Reading an Antibody Interface on a Nucleoid-Associated Protein

The surface this antibody covers is a patchwork: a strand and loop lined with small residues, and beside them helices that mix greasy side chains with acidic ones. It belongs to nucleoid-associated protein V22_13980 from Planctomycetaceae, and the chain shown may be one domain of it. The binder is an antibody Fv, with a heavy chain (HC) and a light chain (LC). Structures and outcomes alike are computed, not measured: a structure prediction model scores each interface, and every verdict on binding rests on that. Residues are numbered sequentially along each chain, not by an antibody scheme.

Target sequence: MFKGLGDMAGLLKQAQEMQGKVRQMQSELEQLRVTGTAGAGMVTVEATGHQQVLSIQIDPSLLNDPDADMISELTVAAVNDALSKAKEASQERMSQLTGGLDMSSFGGLLGGMGGGN
Starting design: VH: EVQLQESGPSLVKPSQTLSLTCSVTGDSVTSEMWSWIRKFPGNKLEYMGYINYSGSPSYHPSLKSRISITRDTSKNQYYLQLNSVTTEDTATYYCASGFGKVWGAGTTVTVSS VL: DIVLTQSPATLSVTPGDSVSLSCRASQSVSFLLHWYQQKSHESPRLLIKYATKRVSGIPSRFSGSGSGTDFTLSINSVETEDFGMYFCQQSYGDIATFGGGTKLEIK

Computed backbone of the complex, before any changes:
Amino acid sequence: MFKGLGDMAGLLKQAQEMQGKVRQMQSELEQLRVTGTAGAGMVTVEATGHQQVLSIQIDPSLLNDPDADMISELTVAAVNDALSKAKEASQERMSQLTGGLDMSSFGGLLGGMGGGN
Amino acid sequence: EVQLQESGPSLVKPSQTLSLTCSVTGDSVTSEMWSWIRKFPGNKLEYMGYINYSGSPSYHPSLKSRISITRDTSKNQYYLQLNSVTTEDTATYYCASGFGKVWGAGTTVTVSS
Amino acid sequence: DIVLTQSPATLSVTPGDSVSLSCRASQSVSFLLHWYQQKSHESPRLLIKYATKRVSGIPSRFSGSGSGTDFTLSINSVETEDFGMYFCQQSYGDIATFGGGTKLEIK
Repeated sequence: MFKGLGDMAGLLKQAQEMQGKVRQMQSELEQLRVTGTAGAGMVTVEATGHQQVLSIQIDPSLLNDPDADMISELTVAAVNDALSKAKEASQERMSQLTGGLDMSSFGGLLGGMGGGN
Repeated sequence: EVQLQESGPSLVKPSQTLSLTCSVTGDSVTSEMWSWIRKFPGNKLEYMGYINYSGSPSYHPSLKSRISITRDTSKNQYYLQLNSVTTEDTATYYCASGFGKVWGAGTTVTVSS
Repeated sequence: DIVLTQSPATLSVTPGDSVSLSCRASQSVSFLLHWYQQKSHESPRLLIKYATKRVSGIPSRFSGSGSGTDFTLSINSVETEDFGMYFCQQSYGDIATFGGGTKLEIK
């Protein structure tokens, strides 16, 4: 609840600046690259900071004695490792953007954007 | 038939850099991943890291600050460099294909003043 | 790190005995567990890959079982050439880890 006209204008300006910082963060996360691995390097996955998988590299030696279940399990493990690293990178960038502020103070403003980190 | 052979010094002084070479025959160093594994006195094995088929390395977290794994495709060799060694790095060092499919003969390295 | 605990540390047997060696992981490694043999003055030798797949050239008396956290290497009718060290290794994570080993020795 705004207390007065001056307080309301100040809050709107802070909200617009935060929206600009969030937009910048989203662009930077799209450019960020993380790497997940499994099977002692047999499968490697590259992903963005937005948790979008860009590539999967499978060691050619897995094709010498191929096993679909094994390759699938290794790929799942590598993808999950990449997504976990992307989540950590996103959380670190949000912390830097807000100076370590509690995200609950922005919950009402950010609610329409899908919530947390 | 893939064969691996380690070469390098058997004695290194503390604080120096340990450098080992693995010569690969019977396959290309670019055809799969290649690893370094060491065995300490007392039969403890440690997977030190690897270089994948595209040339990207990955390292054990406890070694990350002082280890380097590289390769030379023209010589069909890959290398271990371990900086700032201590007596705790005394071990038998093996090169291996993959996570340990085929192993070299091993080379014993003692770190002593 | 994924810790692998092997038991027993030492197993003393007579040739002809059948034995089981245990490897327990601190978290699930699915079926991404491997077994190695190392005899005195030799390099490690891969016996079983992916929990149950015997490597070509390994005698059929060696077999592996288990998944998740609890794995077993079985040797049916131990032969004199089988004495030595046995290690398990997980490759579920980015960096593989080994168990502490089981020594199989003659009684």

HC lies over target Ala40, Gly41 and Met42 and reaches Gln57, Asp59, Pro60 and Ser61. LC covers the helical side, Met70, Glu73, Leu74 and Ala77, and runs along Thr37, Gly39 and Ala40. Two LC lysines, Lys49 and Lys53, form salt bridges with target Asp65 and Asp67. This is the first working design, and each variant is judged against the working design of its moment.

Problem: What do tyrosine hydroxyls contribute? Three are removed together: phenylalanine in place of HC Tyr50 (CDR-H2), LC Tyr50 (CDR-L2) and LC Tyr92 (CDR-L3).

Solution: This variant is predicted to be damaging, so the working design stays. HC Phe50 still lies against target Ala40 and Gly41, and LC Phe50 keeps Met70 and adds Leu74. LC residue 92, however, gives up Ala77 for a loose approach to Thr37 and Ala38. That lost contact may matter, but the three edits cannot be separated.

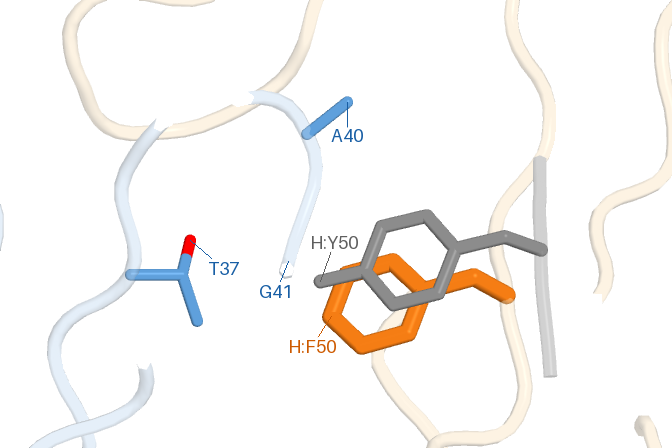
Phenylalanine in place of HC Tyr50, near target Thr37, Ala40 and Gly41; the old side chain is gray, the new one orange and the target's residues blue. Dashes in these pictures mark polar contacts in a single prediction; the description keeps to bonds found in a majority of the models.

Problem: Can a charge replace a ring beside an acidic helix? The edit is arginine in place of LC Phe31, in CDR-L1.

Solution: The swap is predicted to be tolerated, with no real change, and is not carried forward. Phe31 rests against target Met70 and Glu73; Arg31 gives up the Met70 contact and forms a salt bridge with Glu73. Probably the gain in charge pairing offsets the loss of greasy contact.

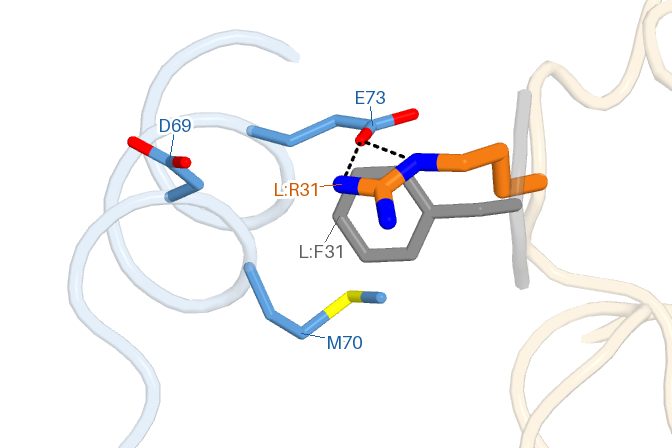
Arginine in place of LC Phe31, near target Asp69, Met70 and Glu73.

Problem: Does the tip of CDR-H3 need its aromatic ring? Here aspartate goes in place of HC Phe99.

Solution: Aspartate is predicted to be advantageous, and the variant becomes the working design. The contacts do not explain why. Phe99 lies against target Met42, while Asp99 only grazes Met42 and Ser61. Nearby, HC Met33 and Tyr47 also lose contacts, with Asp59 and Ala40. One unfavorable feature goes too: HC Glu32 no longer sits close to the like-charged Asp59.

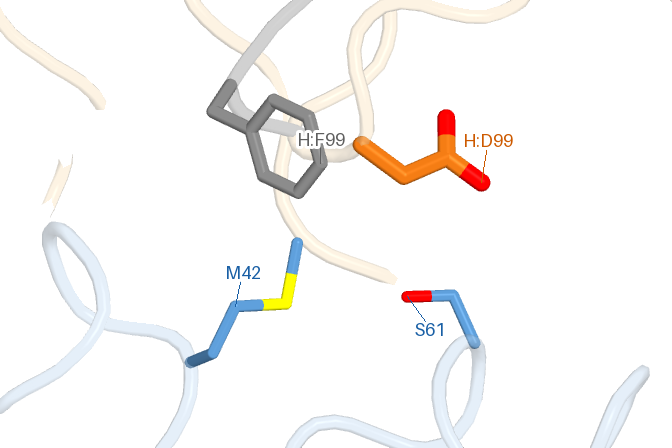
Aspartate in place of HC Phe99, with the old binder laid onto the new pose, near target Met42 and Ser61.

Problem: How much change can the center of the interface absorb? Three edits arrive together: aspartate in place of HC Tyr50, serine in place of HC Asp99, and isoleucine in place of LC Phe31.

Solution: The combination is predicted to be severely damaging, and the working design stands. The model no longer places the binder with confidence, so the new contacts cannot be read. What is at stake is clearer: HC Tyr50 covers target Ala40 and Gly41, and LC Phe31 covers Met70 and Glu73. A small, charged aspartate is a poor substitute for a broad ring over such small, uncharged residues, which may contribute, though no single edit can be blamed.

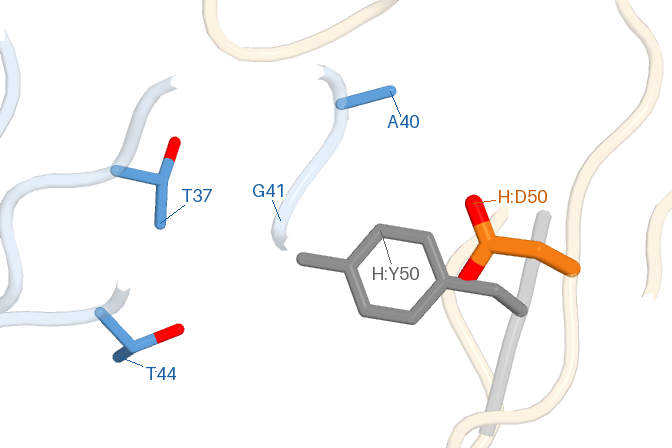
Aspartate in place of HC Tyr50, near target Thr37, Ala40, Gly41 and Thr44.

Problem: What happens when a side chain at the rim is all but deleted? Glycine goes in place of HC Ser31, in CDR-H1.

Solution: Very little: the edit is predicted to be tolerated, and the working design is kept. Ser31 makes only slight contact with target Pro60, and Gly31 does the same. A small side chain with so little contact probably has little to lose.

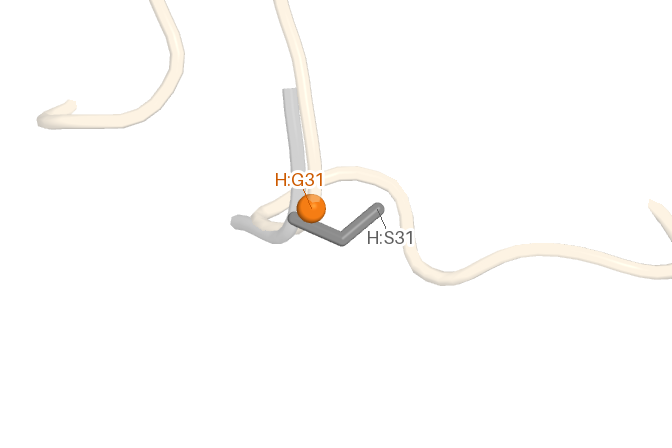
Glycine in place of HC Ser31, where no target residue is close enough to be drawn.

Problem: Can LC take more polarity in two loops at once? This variant has tyrosine in place of LC Phe31 (CDR-L1) and aspartate in place of LC Ser91 (CDR-L3).

Solution: The pair is predicted to be damaging and is set aside. Tyr31 keeps target Glu73 but loses Met70. Asp91 keeps its backbone hydrogen bonds with Gly39 and Ala40 and touches both. Elsewhere, LC Gly93 loses its backbone hydrogen bond with Ala40, and HC Tyr53 loses Gln57. These losses fit a weaker interface, but do not show which edit is responsible.

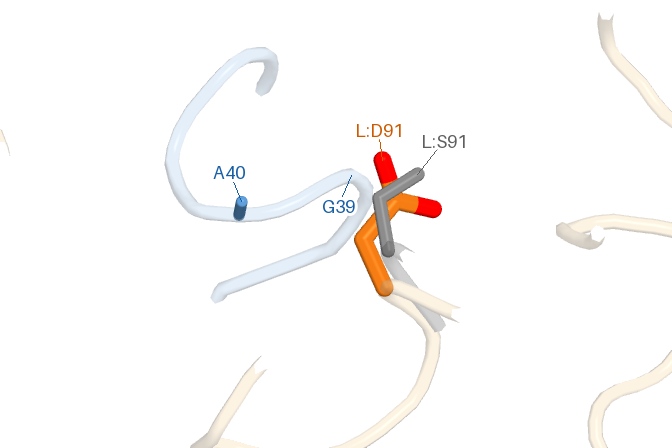
Aspartate in place of LC Ser91, near target Gly39 and Ala40.

Problem: Must an acidic target residue be met by a full positive charge? Tyrosine goes in place of LC Lys53 (CDR-L2), alongside phenylalanine in place of LC Tyr92 (CDR-L3).

Solution: As a pair these edits are predicted to be tolerated, leaving the working design unchanged. Lys53 has a salt bridge with target Asp67; Tyr53 has a hydrogen bond to Asp67 and also rests against Met70. That added contact may make up for the lost charge pairing. Residue 92 touches the target only lightly in either form.

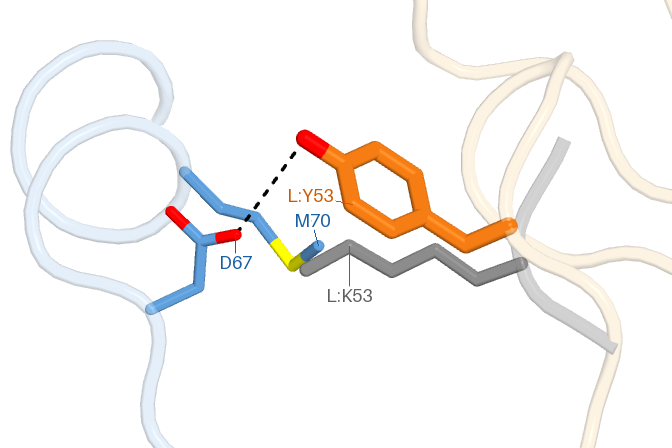
Tyrosine in place of LC Lys53, near target Asp67 and Met70.

Problem: What if two small serines give way to larger side chains? Arginine goes in place of HC Ser54 (CDR-H2) and valine in place of LC Ser91 (CDR-L3).

Solution: Together they are predicted to be advantageous, and both enter the working design. HC Ser54 only skims target Gln57, whereas Arg54 lies firmly against it. Val91 keeps the backbone hydrogen bonds with Gly39 and Ala40 and extends its side-chain contact from Gly39 to Ala40 as well. Greater contact area is a likely reason, though the credit cannot be divided.

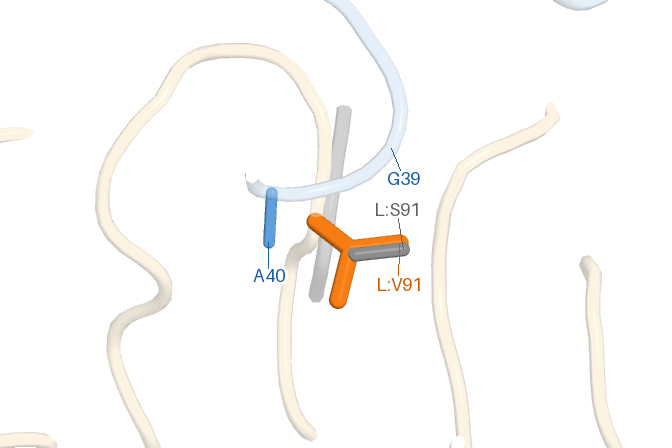
Valine in place of LC Ser91, near target Gly39 and Ala40.

Problem: Can an acid stand where HC has a ring, if LC gains a ring elsewhere? The edits are aspartate in place of HC Tyr53 (CDR-H2) and tyrosine in place of LC Ala96 (CDR-L3).

Solution: This exchange is predicted to be damaging, and neither edit is retained. Tyr53 lies against target Asp59 and Pro60; Asp53 keeps Pro60 but puts a negative charge near Asp59. Tyr96 does gain a hydrogen bond to Thr37 and contact with Ala40, yet LC Gly93 loses its backbone hydrogen bond with Ala40. Repulsion at Asp59 is a plausible contributor, not an isolated cause.

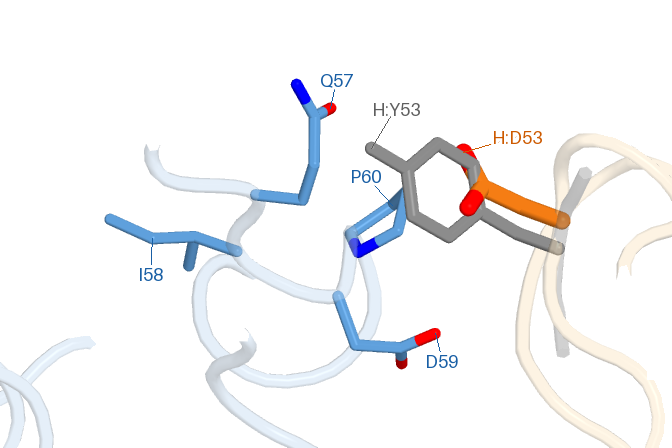
Aspartate in place of HC Tyr53, near target Gln57, Ile58, Asp59 and Pro60.

Problem: Is a bigger ring better over the helix? Tryptophan goes in place of LC Phe31 (CDR-L1), with threonine in place of HC Ser31 (CDR-H1).

Solution: The variant is predicted to be tolerated, no better and no worse, so the working design holds. Trp31 keeps target Met70 and Glu73, adds Leu74 and gains a hydrogen bond to Glu73. Thr31 still only brushes Pro60. HC Glu32 now sits near like-charged Asp59, which may offset some of the gain.

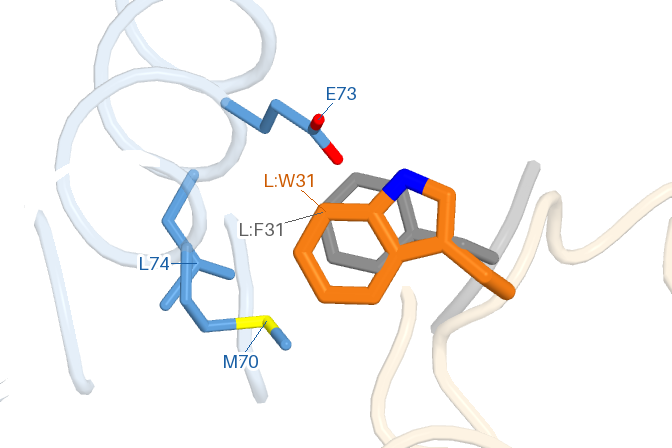
Tryptophan in place of LC Phe31, near target Met70, Glu73 and Leu74.

Problem: Can a greasy but non-aromatic residue fill the middle of CDR-H2? Isoleucine goes in place of HC Tyr50, with phenylalanine in place of HC Ser31 and asparagine in place of HC Arg54.

Solution: The trio is predicted to be severely damaging, and none of it is adopted. Again the model gives no trustworthy placement, so only the old contacts can be discussed: Tyr50 against target Gly41, and Arg54 against Gln57. Isoleucine lacks the flat ring of tyrosine, and asparagine is shorter than arginine. Either loss could contribute; the variant cannot say which.

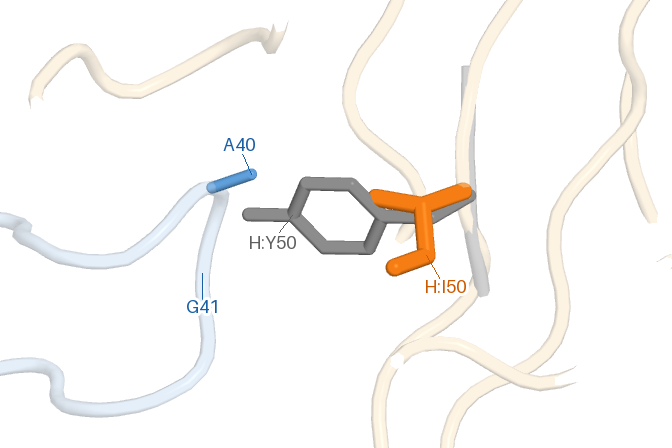
Isoleucine in place of HC Tyr50, with the variant laid onto the earlier design's pose, near target Ala40 and Gly41.

Problem: Can both chains be retuned at once? Leucine goes in place of HC Met33 (CDR-H1), methionine in place of LC Ser30 and arginine in place of LC Phe31 (both CDR-L1).

Solution: The set is predicted to be advantageous, and all three edits join the working design. Leu33 keeps target Gly41 and the backbone hydrogen bond to Asp59, but loses Met42. Met30 now lies against Glu73, where Ser30 has no steady contact. Arg31 keeps Met70 and Glu73 and adds a salt bridge with Glu73. Opposite charges meeting there may help, but arginine alone was merely tolerated in an earlier background, so the gain belongs to the set.

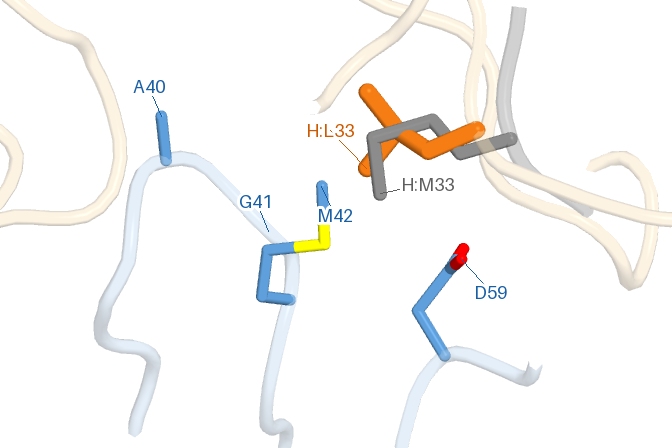
Leucine in place of HC Met33, near target Ala40, Gly41, Met42 and Asp59.

Problem: Does the sign of the charge matter at the edge of CDR-H1? Arginine goes in place of HC Glu32.

Solution: Reversing it is predicted to be tolerated, and the working design keeps its glutamate. Both side chains rest against target Ser61, and neither forms a salt bridge. Ser61 carries no charge, which may be why the sign counts for little.

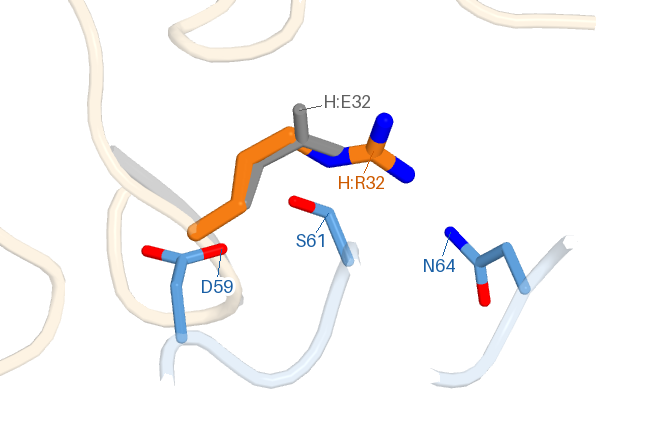
Arginine in place of HC Glu32, near target Asp59, Ser61 and Asn64.

Problem: Does that reversal fare differently in company? Arginine in place of HC Glu32 returns, with leucine in place of LC Arg54 (CDR-L2) and glutamate in place of LC Asp94 (CDR-L3).

Solution: No difference worth acting on: the trio is predicted to be tolerated, and the working design remains. HC Arg32 still meets target Ser61, LC residue 54 has no steady contact in either form, and Glu94 keeps Asp94's place against Thr37. Similar charge and chemistry at 94 probably make that swap a mild one.

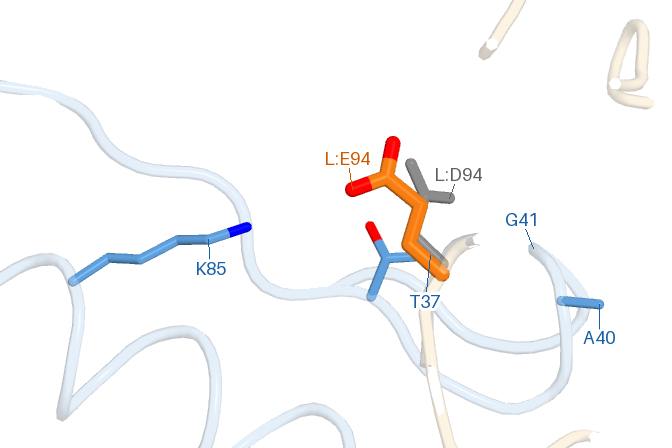
Glutamate in place of LC Asp94, near target Thr37, Ala40, Gly41 and Lys85.

Problem: What does the ring in CDR-L2 do? One edit tests it: glutamate in place of LC Tyr50.

Solution: Glutamate is predicted to be damaging, and tyrosine stays. Tyr50 lies against target Met70 and Leu74; Glu50 loses both and brings a negative charge near Asp67. New contacts by HC Tyr53 and LC Leu32 do not rescue the variant. Lost greasy contact and like-charge repulsion together offer a reasonable explanation, and here the outcome belongs to a single edit.

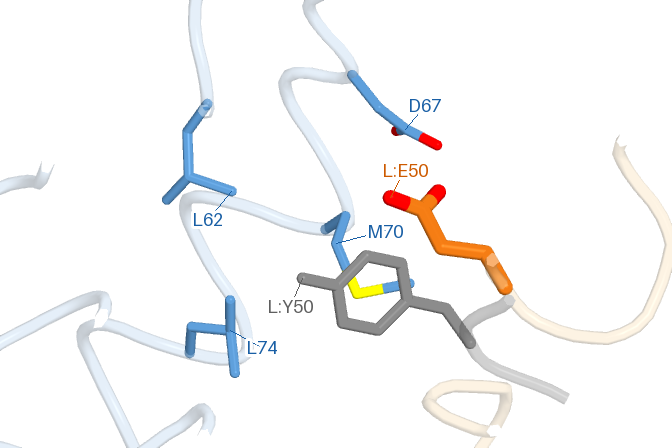
Glutamate in place of LC Tyr50, near target Leu62, Asp67, Met70 and Leu74.

The overall best is therefore the design with HC Leu33, Arg54 and Asp99, and LC Met30, Arg31 and Val91. It is predicted to be far better than the start, with a confidently modelled interface.

Final design: VH: EVQLQESGPSLVKPSQTLSLTCSVTGDSVTSELWSWIRKFPGNKLEYMGYINYRGSPSYHPSLKSRISITRDTSKNQYYLQLNSVTTEDTATYYCASGDGKVWGAGTTVTVSS VL: DIVLTQSPATLSVTPGDSVSLSCRASQSVMRLLHWYQQKSHESPRLLIKYATKRVSGIPSRFSGSGSGTDFTLSINSVETEDFGMYFCQQVYGDIATFGGGTKLEIK

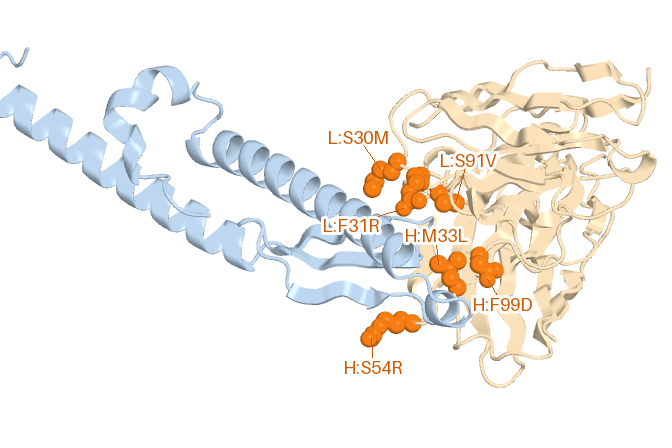
The whole final complex, with the target pale blue, the binder pale orange and the side chains that differ from the start as orange spheres.

What does this target want from a binder? Over Met70 and Leu74, the predictions favor an aromatic residue at LC 50; glutamate there is the clearest thing to avoid. Over Ala40 and Gly41, they favor keeping HC Tyr50, since both variants with a non-aromatic residue there fail badly, though always in company. Near the acidic residues, they favor positive or neutral partners: LC Lys49 for Asp65, LC Lys53 for Asp67 (tyrosine is tolerated in a pair), and LC Arg31 for Glu73, where tryptophan also passes in a pair. HC Tyr53 suits Asp59 and Pro60, and aspartate there is suspect. Along Gly39 and Ala40, LC Val91 appears in a favorable pair and aspartate in an unfavorable one, while Arg54 on HC offers reach toward Gln57. HC Asp99 is favored for reasons the contacts leave open. The rim, HC 31 and 32, accepts small changes and even a reversed charge, so it is a less promising place to look for gains.